# Designing a nanobody against a TIGR02450 family Trp-rich protein

The target, a TIGR02450 family Trp-rich protein from Pseudomonadota: MNKIHPKKLLHSKWTATSPKNKEKHFVVTEMELDEDGNVVQCVIEAVMSKREQEMNWQDLKDPELWRQGWK

The starting binder, a 120-residue nanobody: EVQLLESGGGEVQPGGSLRLSCAASGFTFRLNEMSWYRQAPGKQREWVSEIKTDGDTNYAESVKGRFTISRDNAKNTLYLQMSSLRAEDTAVYYCAKIRNPFLGPPPIHWGQGTLVTVKP

A model of the two together, with the target as the first chain:
Amino acid sequence: MNKIHPKKLLHSKWTATSPKNKEKHFVVTEMELDEDGNVVQCVIEAVMSKREQEMNWQDLKDPELWRQGWK
Amino acid sequence: EVQLLESGGGEVQPGGSLRLSCAASGFTFRLNEMSWYRQAPGKQREWVSEIKTDGDTNYAESVKGRFTISRDNAKNTLYLQMSSLRAEDTAVYYCAKIRNPFLGPPPIHWGQGTLVTVKP
Repeated sequence: MNKIHPKKLLHSKWTATSPKNKEKHFVVTEMELDEDGNVVQCVIEAVMSKREQEMNWQDLKDPELWRQGWK
Repeated sequence: EVQLLESGGGEVQPGGSLRLSCAASGFTFRLNEMSWYRQAPGKQREWVSEIKTDGDTNYAESVKGRFTISRDNAKNTLYLQMSSLRAEDTAVYYCAKIRNPFLGPPPIHWGQGTLVTVKP
């Protein structure tokens, strides 16, 4: 599993391992945590299109879906 | 909890029109790509249309020019305007939330569906 901490996700760079529509590179553009440190919002942006999408941050832990960095 | 509730189905004559609605809750609607699917009796569920978070839309060839997908982010509602309806459009129509639209075949959250019947 990818080693990630939610407090370090903002502005982190990611690569989709099986990209759709040739959108391969992504950046986390928003992260919100509640008073208990739970993630209540995570937004990822496709670099090519600048299209944003709400996501479950825990999906980034799956190395079959995501690689850390722009590869 | 993601909840999707379709409405607006019914019986219609060929050439007629219907507008489907999908009330959404449990997620940030404006930040999620949405789709319509349909399933005719005895057939596999098929994709009909999608609307992306930037408003870009795509349609299955069989419905282009007849169906229009739209969304109202202030009301958390997805729409499908159907016109020039044909017998082959008879199906249960499903609202769908796409979990990971940037990847291959994504997990999908489904509504319960609304039946559209085009009478002969």

The site centres on the target's Arg51 to Glu54 strand, which all three binding loops touch. The binder's CDR1 hydrogen-bonds to target Gln53 and Glu54, and CDR2 meets target Arg51 and Glu52. CDR3 also covers a hydrophobic patch that includes target Phe26, Ile44, Leu65 and Trp66. Numbering is sequential along each chain and follows no antibody scheme.

Every structure and outcome here is computed, and nothing is measured. Each variant is compared with its parent, the best design so far, and its mutations carry forward only if it becomes the new parent.

## 1. N32R and K52D

Would the N32R/K52D variant bind the target better or worse than the starting design?

Prediction: Far worse.

In the parent, binder Asn32 hydrogen-bonds to target Gln53 and Glu54, while binder Lys52 lies against the like-charged target Arg51. Aspartate looks a natural partner for that arginine, but the variant cannot be placed reliably. A bulky arginine may disrupt CDR1's hydrogen bonds, though either mutation could be responsible.

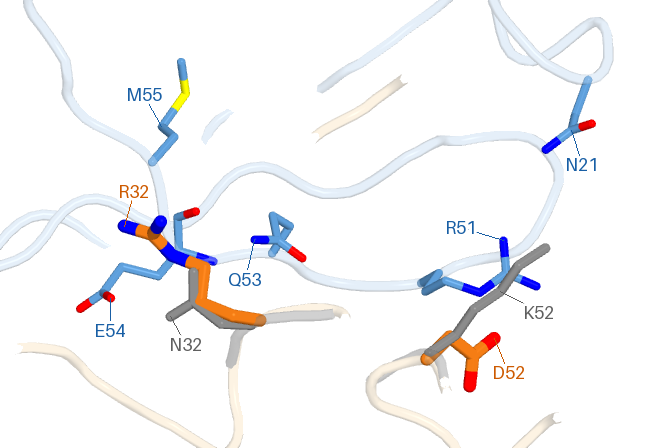
N32R and K52D laid onto the parent's pose, with old side chains gray, new ones orange, and target residues, including Arg51, Gln53 and Glu54, blue. Here and below, any dashes link polar atoms that lie close in one sampled model; a bond that most other predictions lack is treated as absent in the text.

## 2. L31F and R99N

Is L31F with R99N likely to strengthen binding?

Prediction: No, the pair is probably neutral.

In CDR1, Phe31 keeps leucine's backbone hydrogen bond with target Glu54 and spreads onto target Glu30, Gln41, Val43 and Glu52. In CDR3, Asn99 gives up arginine's salt bridge to target Asp59. Gains and losses may cancel, or neither may matter much.

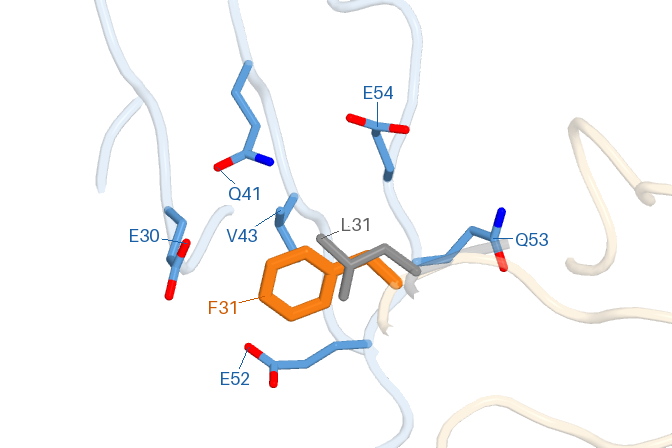
L31F among target Glu30, Gln41, Val43, Glu52 and Glu54.

## 3. P101A and P106A

How do P101A and P106A affect recognition of the target?

Prediction: Recognition looks essentially the same.

CDR3's Pro101 rests on target Gln53, which alanine only grazes, and binder position 106 makes no lasting contact either way. Hydrogen bonds to target Gln53 and Lys20 disappear elsewhere, yet neither proline seems essential in this parent.

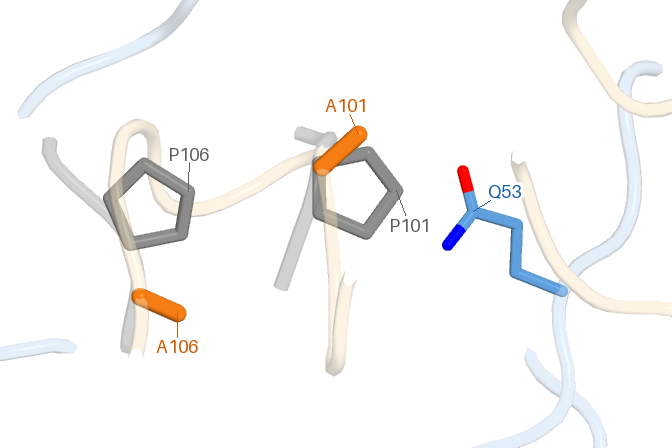
P101A and P106A, shown with target Gln53.

## 4. D54N and I98G

Would the D54N/I98G variant bind more weakly than the parent, or more strongly?

Prediction: Much more weakly, most likely.

CDR2's Asp54 forms a salt bridge with target Arg51 in the parent, and CDR3's Ile98 only brushes target Gln53. The variant has no dependable pose. It removes a charge and may loosen CDR3 through glycine's flexibility, and this pair cannot separate those effects.

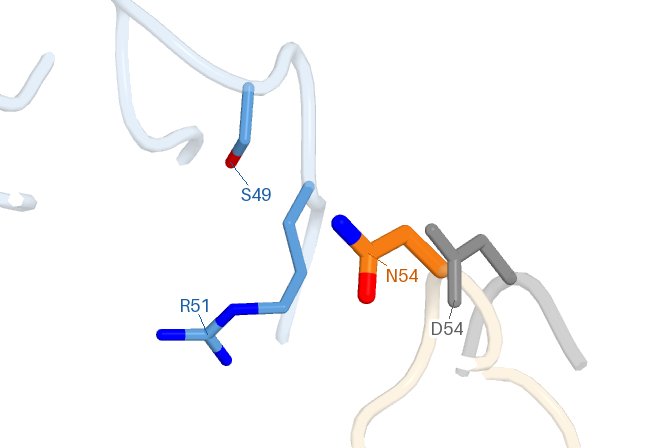
D54N near target Ser49 and Arg51.

## 5. K52W and L103I

Should I prioritize K52W with L103I when choosing which binders to make?

Prediction: Yes, binding rises sharply. This variant becomes the parent.

Binder Trp52 lies against target Arg51 as lysine does, but plausibly replaces charge repulsion with a broad aromatic face suited to arginine. Binder Asp56 also gains a salt bridge to that residue. In CDR3, Ile103 keeps leucine's contact with target Leu65 and Trp66 but loses target Ala16.

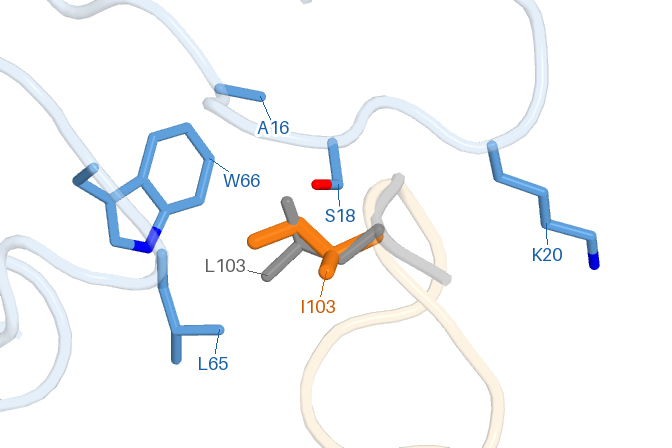
L103I beside target Ala16, Leu65 and Trp66.

## 6. I98A and P105S

How should the I98A/P105S variant rank against the parent in binding?

Prediction: Above it, making this the new parent.

Neither new CDR3 residue touches the target steadily, and of the old pair only Ile98 grazes it, at target Gln53. Binder Asp54 even loses its salt bridge to target Arg51. The contacts do not explain the gain, which might come from loop shape.

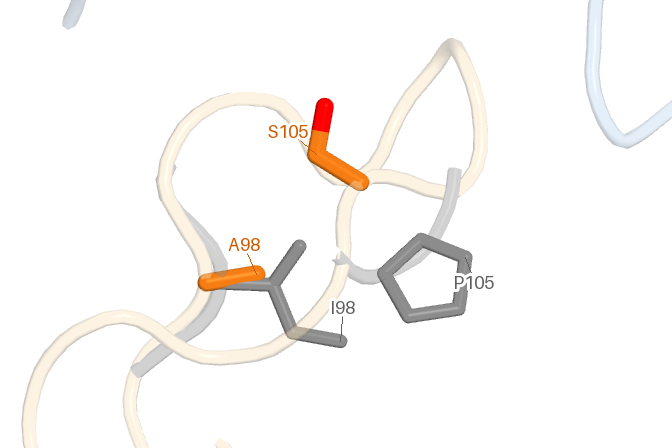
I98A and P105S, with no target residue close enough to draw.

## 7. L31S and D56G

Would the L31S/D56G variant bind better or worse than the parent?

Prediction: Much worse.

The parent's Leu31 sits against target Val43 and Glu54, and its Asp56 pairs with target Arg51. No trustworthy pose emerges for the variant. Serine offers little packing surface and glycine has no charge, so either loss could contribute.

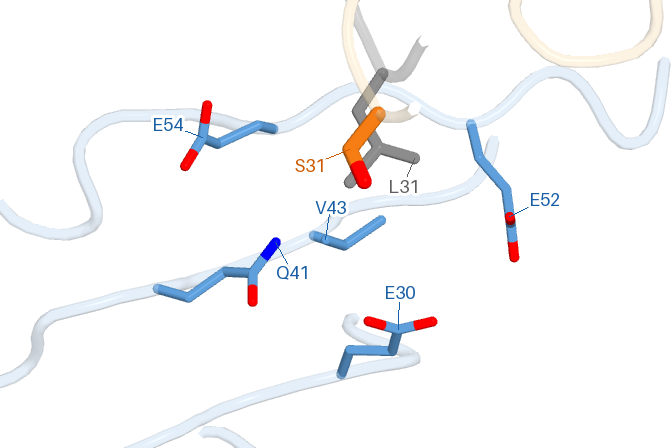
L31S near target Val43, Glu52 and Glu54.

## 8. L31K and T53N

Are L31K and T53N likely to strengthen binding?

Prediction: No, they probably weaken it.

Binder Lys31 still touches target Val43 and adds salt bridges to target Glu30 and Glu52, but loses leucine's packing against target Glu54. Binder Asn53 keeps threonine's hydrogen bond to the target Glu52 backbone without its packing. Surface salt bridges compete with water and may not repay the poorer fit.

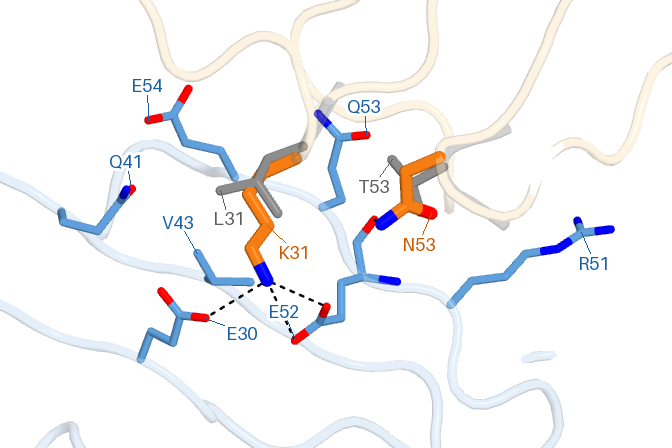
L31K and T53N with target Glu30, Val43, Glu52 and Glu54.

## 9. W52Y and P101A

What do W52Y and P101A do to recognition of the target?

Prediction: Recognition suffers badly.

Binder Tyr52 stays against target Arg51 and adds a hydrogen bond to target Asn21. Binder Ala101 trades proline's packing for a backbone hydrogen bond to target Gln53, which loses its bonds to CDR1. Since P101A is tolerated in variant 3, suspicion falls on tyrosine, whose smaller ring may cover the arginine less well.

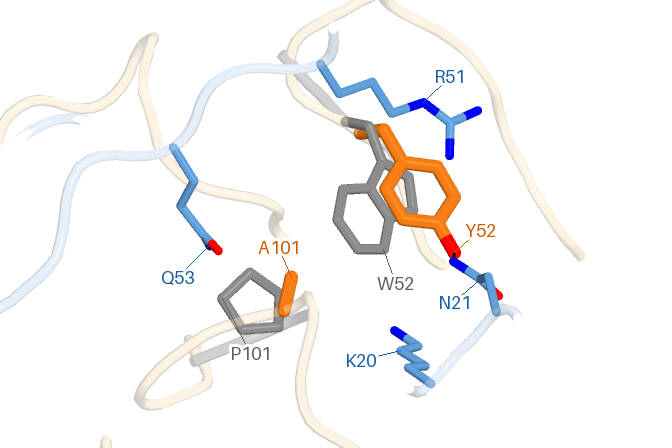
W52Y and P101A with target Asn21, Arg51 and Gln53.

## 10. N32Y and T53I

Would the N32Y/T53I variant be a weaker or a stronger binder than the parent?

Prediction: Far weaker, most likely.

Both parent residues hydrogen-bond to the central strand: binder Asn32 to target Gln53 and Glu54, and binder Thr53 to the target Glu52 backbone. The variant finds no convincing pose. Tyrosine may be too large here, and isoleucine lacks threonine's hydroxyl.

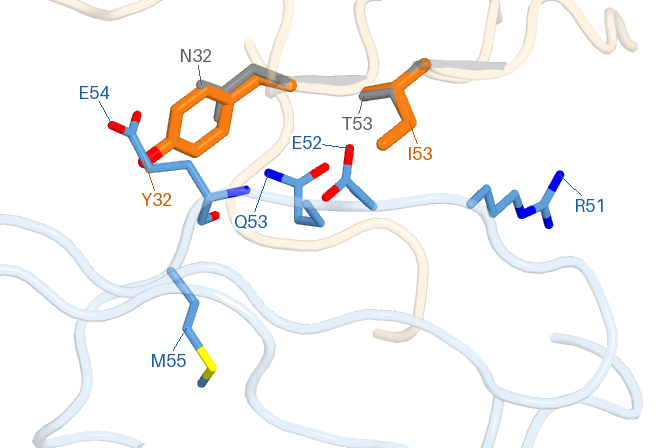
N32Y and T53I laid onto the parent's pose beside target Glu52, Gln53 and Glu54.

## 11. F27R and N32I

Should F27R with N32I be high among the binders I make?

Prediction: No, move it down, as binding falls steeply.

CDR1's Phe27 hardly reaches the target, whereas arginine there forms a salt bridge with target Glu32. Binder Ile32, however, loses asparagine's hydrogen bonds to target Gln53 and Glu54. The new charge pair apparently cannot make up for a nonpolar side chain at this polar spot.

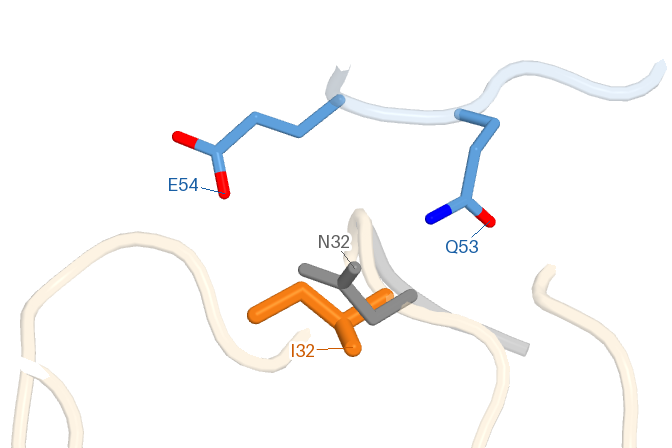
N32I beside target Gln53 and Glu54.

## 12. D54Y and G104Q

Where does the D54Y/G104Q variant rank against the parent in binding?

Prediction: Far below it.

Binder Tyr54 loses aspartate's contact with target Arg51, and binder Asp56 loses its salt bridge there. CDR3's Gln104 bonds to the target Pro19 backbone and leans on target Lys20, which glycine only skims, while that lysine's bridge to binder Glu50 disappears. Either larger side chain may displace useful neighbours.

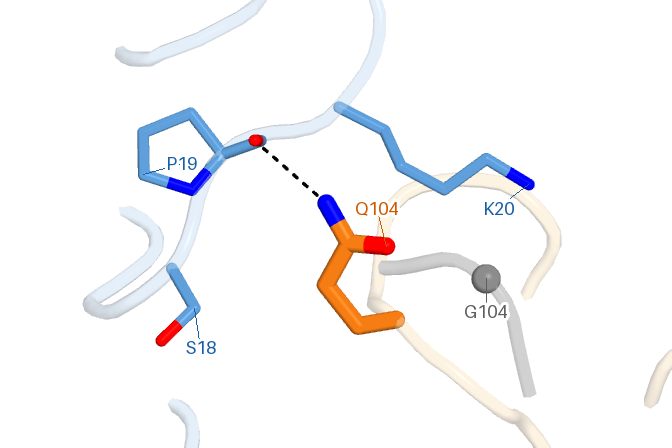
G104Q beside target Ser18, Pro19 and Lys20.

## 13. W52K and N58K

Would the W52K/N58K variant bind better or worse than the parent?

Prediction: Far worse.

Binder Lys52 still touches target Arg51, and binder Lys58 gains a hydrogen bond to target Asn21 from a previously uninvolved position. Both add positive charge to the loop facing the arginine. Read with variants 5 and 9, this suggests that tryptophan matters, although it is never changed alone.

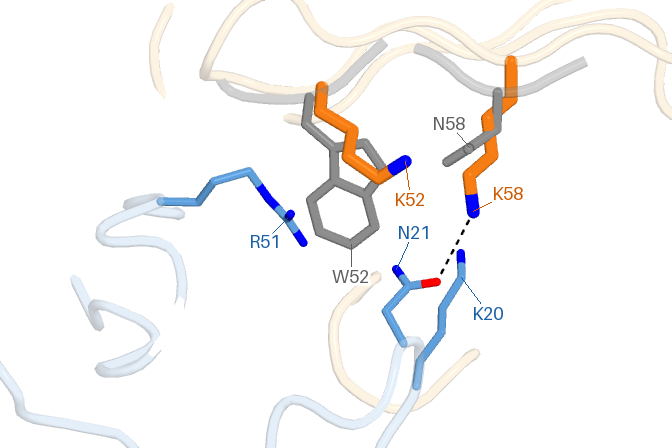
W52K and N58K with target Lys20, Asn21 and Arg51.

## 14. T28S and F102W

Is T28S with F102W likely to strengthen binding?

Prediction: No, it probably weakens binding greatly.

CDR1's Ser28 keeps threonine's hydrogen bond to target Glu54 and adds one to target Gln41. CDR3's Trp102 occupies phenylalanine's pocket and hydrogen-bonds to target Glu23, but loses the backbone bond with target Lys20. The larger ring may shift the loop, though the serine cannot be ruled out.

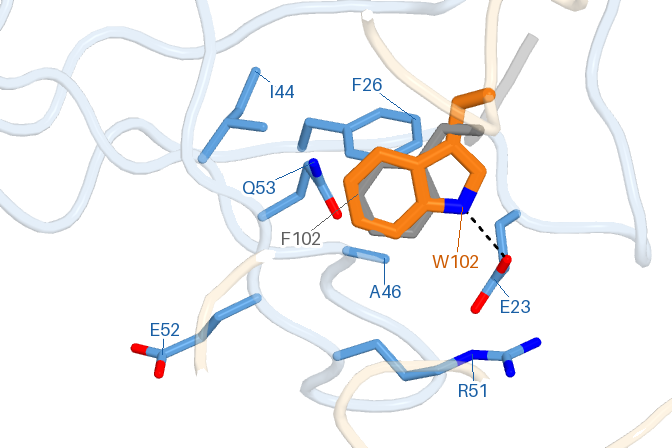
F102W among target Glu23, Phe26, Ile44, Ala46 and Arg51.

## 15. I103L and I108L

How do I103L and I108L change the binder's recognition of the target?

Prediction: Recognition looks about the same.

Either isomer at binder position 103 rests on target Leu65 and Trp66, and position 108 makes no stable contact. This patch seems to accept both shapes, which points to K52W as the likelier source of variant 5's gain.

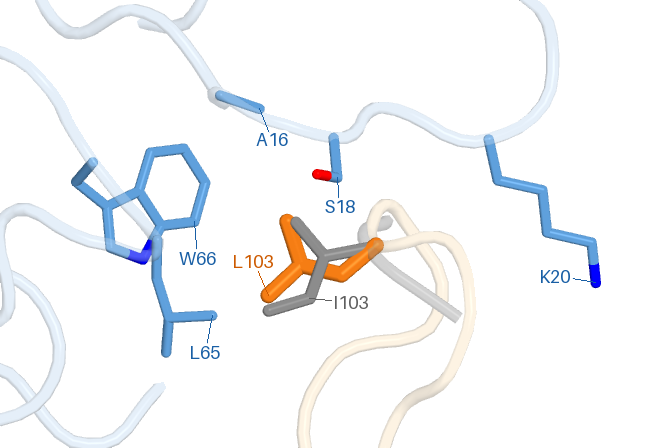
I103L beside target Ala16, Leu65 and Trp66.

## 16. F27Y and D54G

Would the F27Y/D54G variant bind more weakly or more strongly than the parent?

Prediction: Much more weakly, in all likelihood.

Binder Tyr27 loses only phenylalanine's faint touch on target Glu54, while binder Gly54 gives up aspartate's packing against target Arg51. Lost packing or a floppier CDR2 seems the likelier cause, but the two mutations are not tested apart.

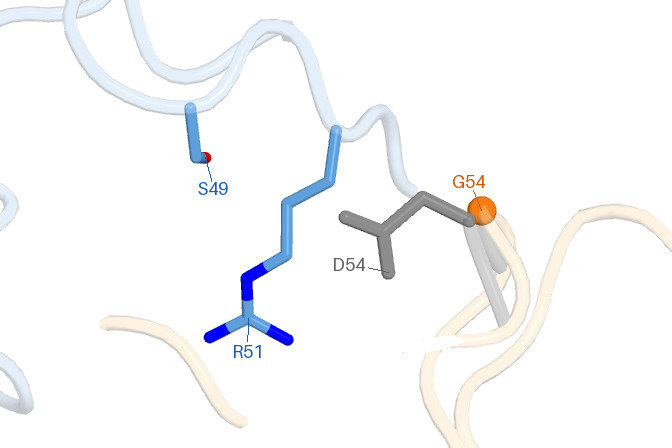
D54G near target Ser49 and Arg51.

## 17. D54N and N100R

Should I give D54N with N100R priority when making binders?

Prediction: Yes, binding rises. This variant becomes the parent.

CDR3's Asn100 scarcely reaches target Met55, whereas the longer arginine lies along target Asp59 and Leu65. Binder Asn54 preserves the packing against target Arg51. Salt bridges also shift: binder Glu33 gains them with target Lys20 and Arg51, while binder Asp56 and Arg99 lose theirs.

Arginine's reach may drive the gain. Position 54 evidently needs no charge here, which casts suspicion on I98G in variant 4, although that parent differs.

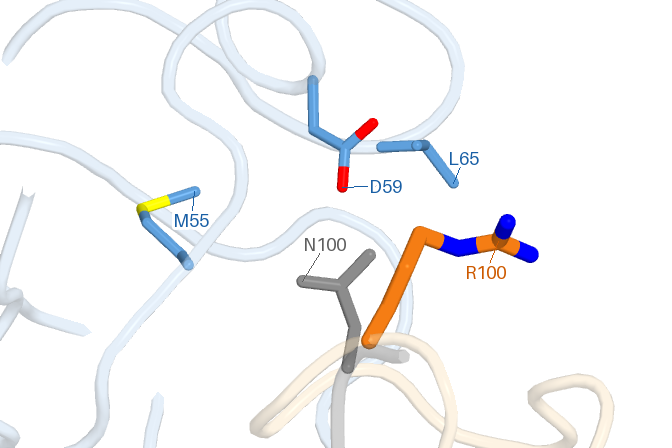
N100R beside target Met55, Asp59 and Leu65.

## 18. N54Y and F102Y

How should the N54Y/F102Y variant rank against the parent in binding?

Prediction: Far below it.

The parent's Asn54 touches target Arg51, and its Phe102 nestles against target Phe26, Ile44 and Ala46. The variant's placement is uncertain. Burying a hydroxyl in that pocket may be costly, but tyrosine at binder position 54 also accompanies the drop in variant 12.

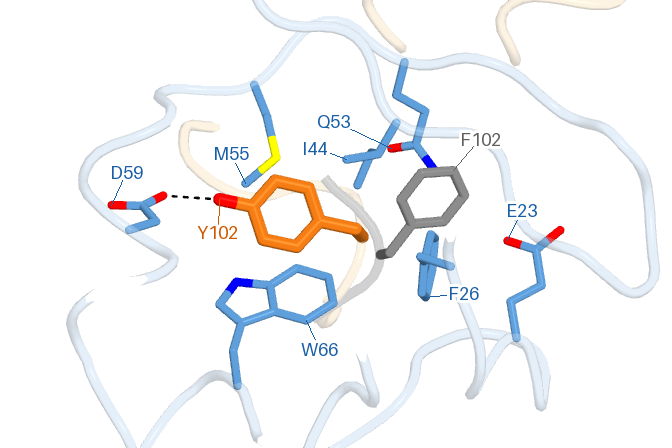
F102Y with target Phe26, Ile44, Gln53 and Trp66.

## 19. T53E and F102Q

Would the T53E/F102Q variant bind better or worse than the parent?

Prediction: Much worse.

No reliable pose is found. Judging from the parent, replacing binder Thr53 puts a negative charge beside target Glu52, and replacing binder Phe102 takes the aromatic ring out of a largely hydrophobic pocket. Either could account for the loss.

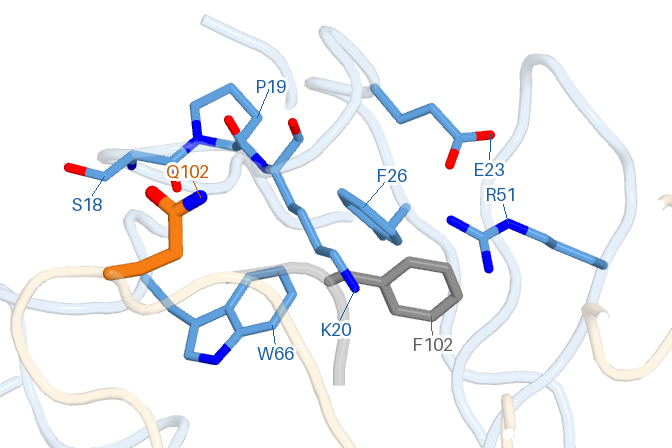
F102Q laid onto the parent's pose near target Lys20, Phe26 and Arg51.

## The best design

Variant 17 is the best overall and is predicted to bind far better than the starting design. It carries K52W, D54N, I98A, N100R, L103I and P105S.

Its sequence: EVQLLESGGGEVQPGGSLRLSCAASGFTFRLNEMSWYRQAPGKQREWVSEIWTNGDTNYAESVKGRFTISRDNAKNTLYLQMSSLRAEDTAVYYCAKARRPFIGSPPIHWGQGTLVTVKP

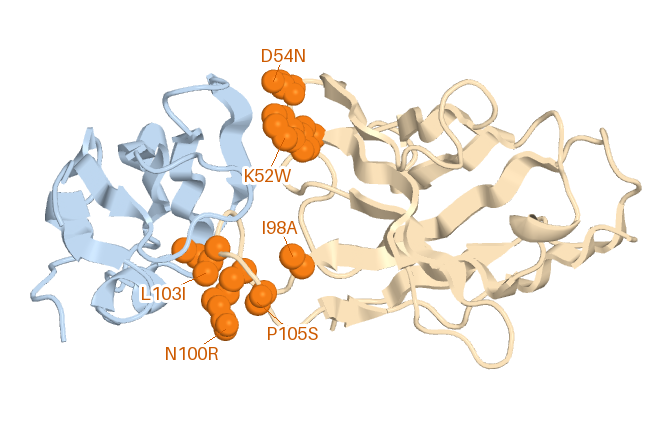
The final complex, with the target pale blue, the binder pale orange, and side chains that differ from the start as orange spheres.

## What this target wants

Because the mutations come in pairs, preferences at single positions are inferences. Along the target's Glu52 to Glu54 strand, the predictions favor small hydrogen-bonding side chains on the binder: Thr28, Asn32 and Thr53. Beside them, binder position 31 suits a hydrophobic residue, leucine or perhaps phenylalanine, against target Val43.

Around target Arg51, they favor the binder's broad Trp52 ring and a compact asparagine or aspartate at position 54. Binder Glu33 supplies a counter-charge to that arginine and joins binder Glu50 in pairing with target Lys20.

In CDR3, they favor Phe102 in the pocket of target Phe26, Ile44 and Ala46, isoleucine or leucine at 103 over target Leu65 and Trp66, and Arg100 reaching target Asp59 and Leu65. Binder Ala98 and Ser105 are favored as a pair despite making no steady contact.

The predictions argue against replacing binder Asn32, Trp52, Thr53 or Phe102, against serine or lysine at 31, and against glycine or tyrosine at 54. Extra hydrogen bonds and salt bridges seldom improve predicted binding when they come at the expense of this core fit.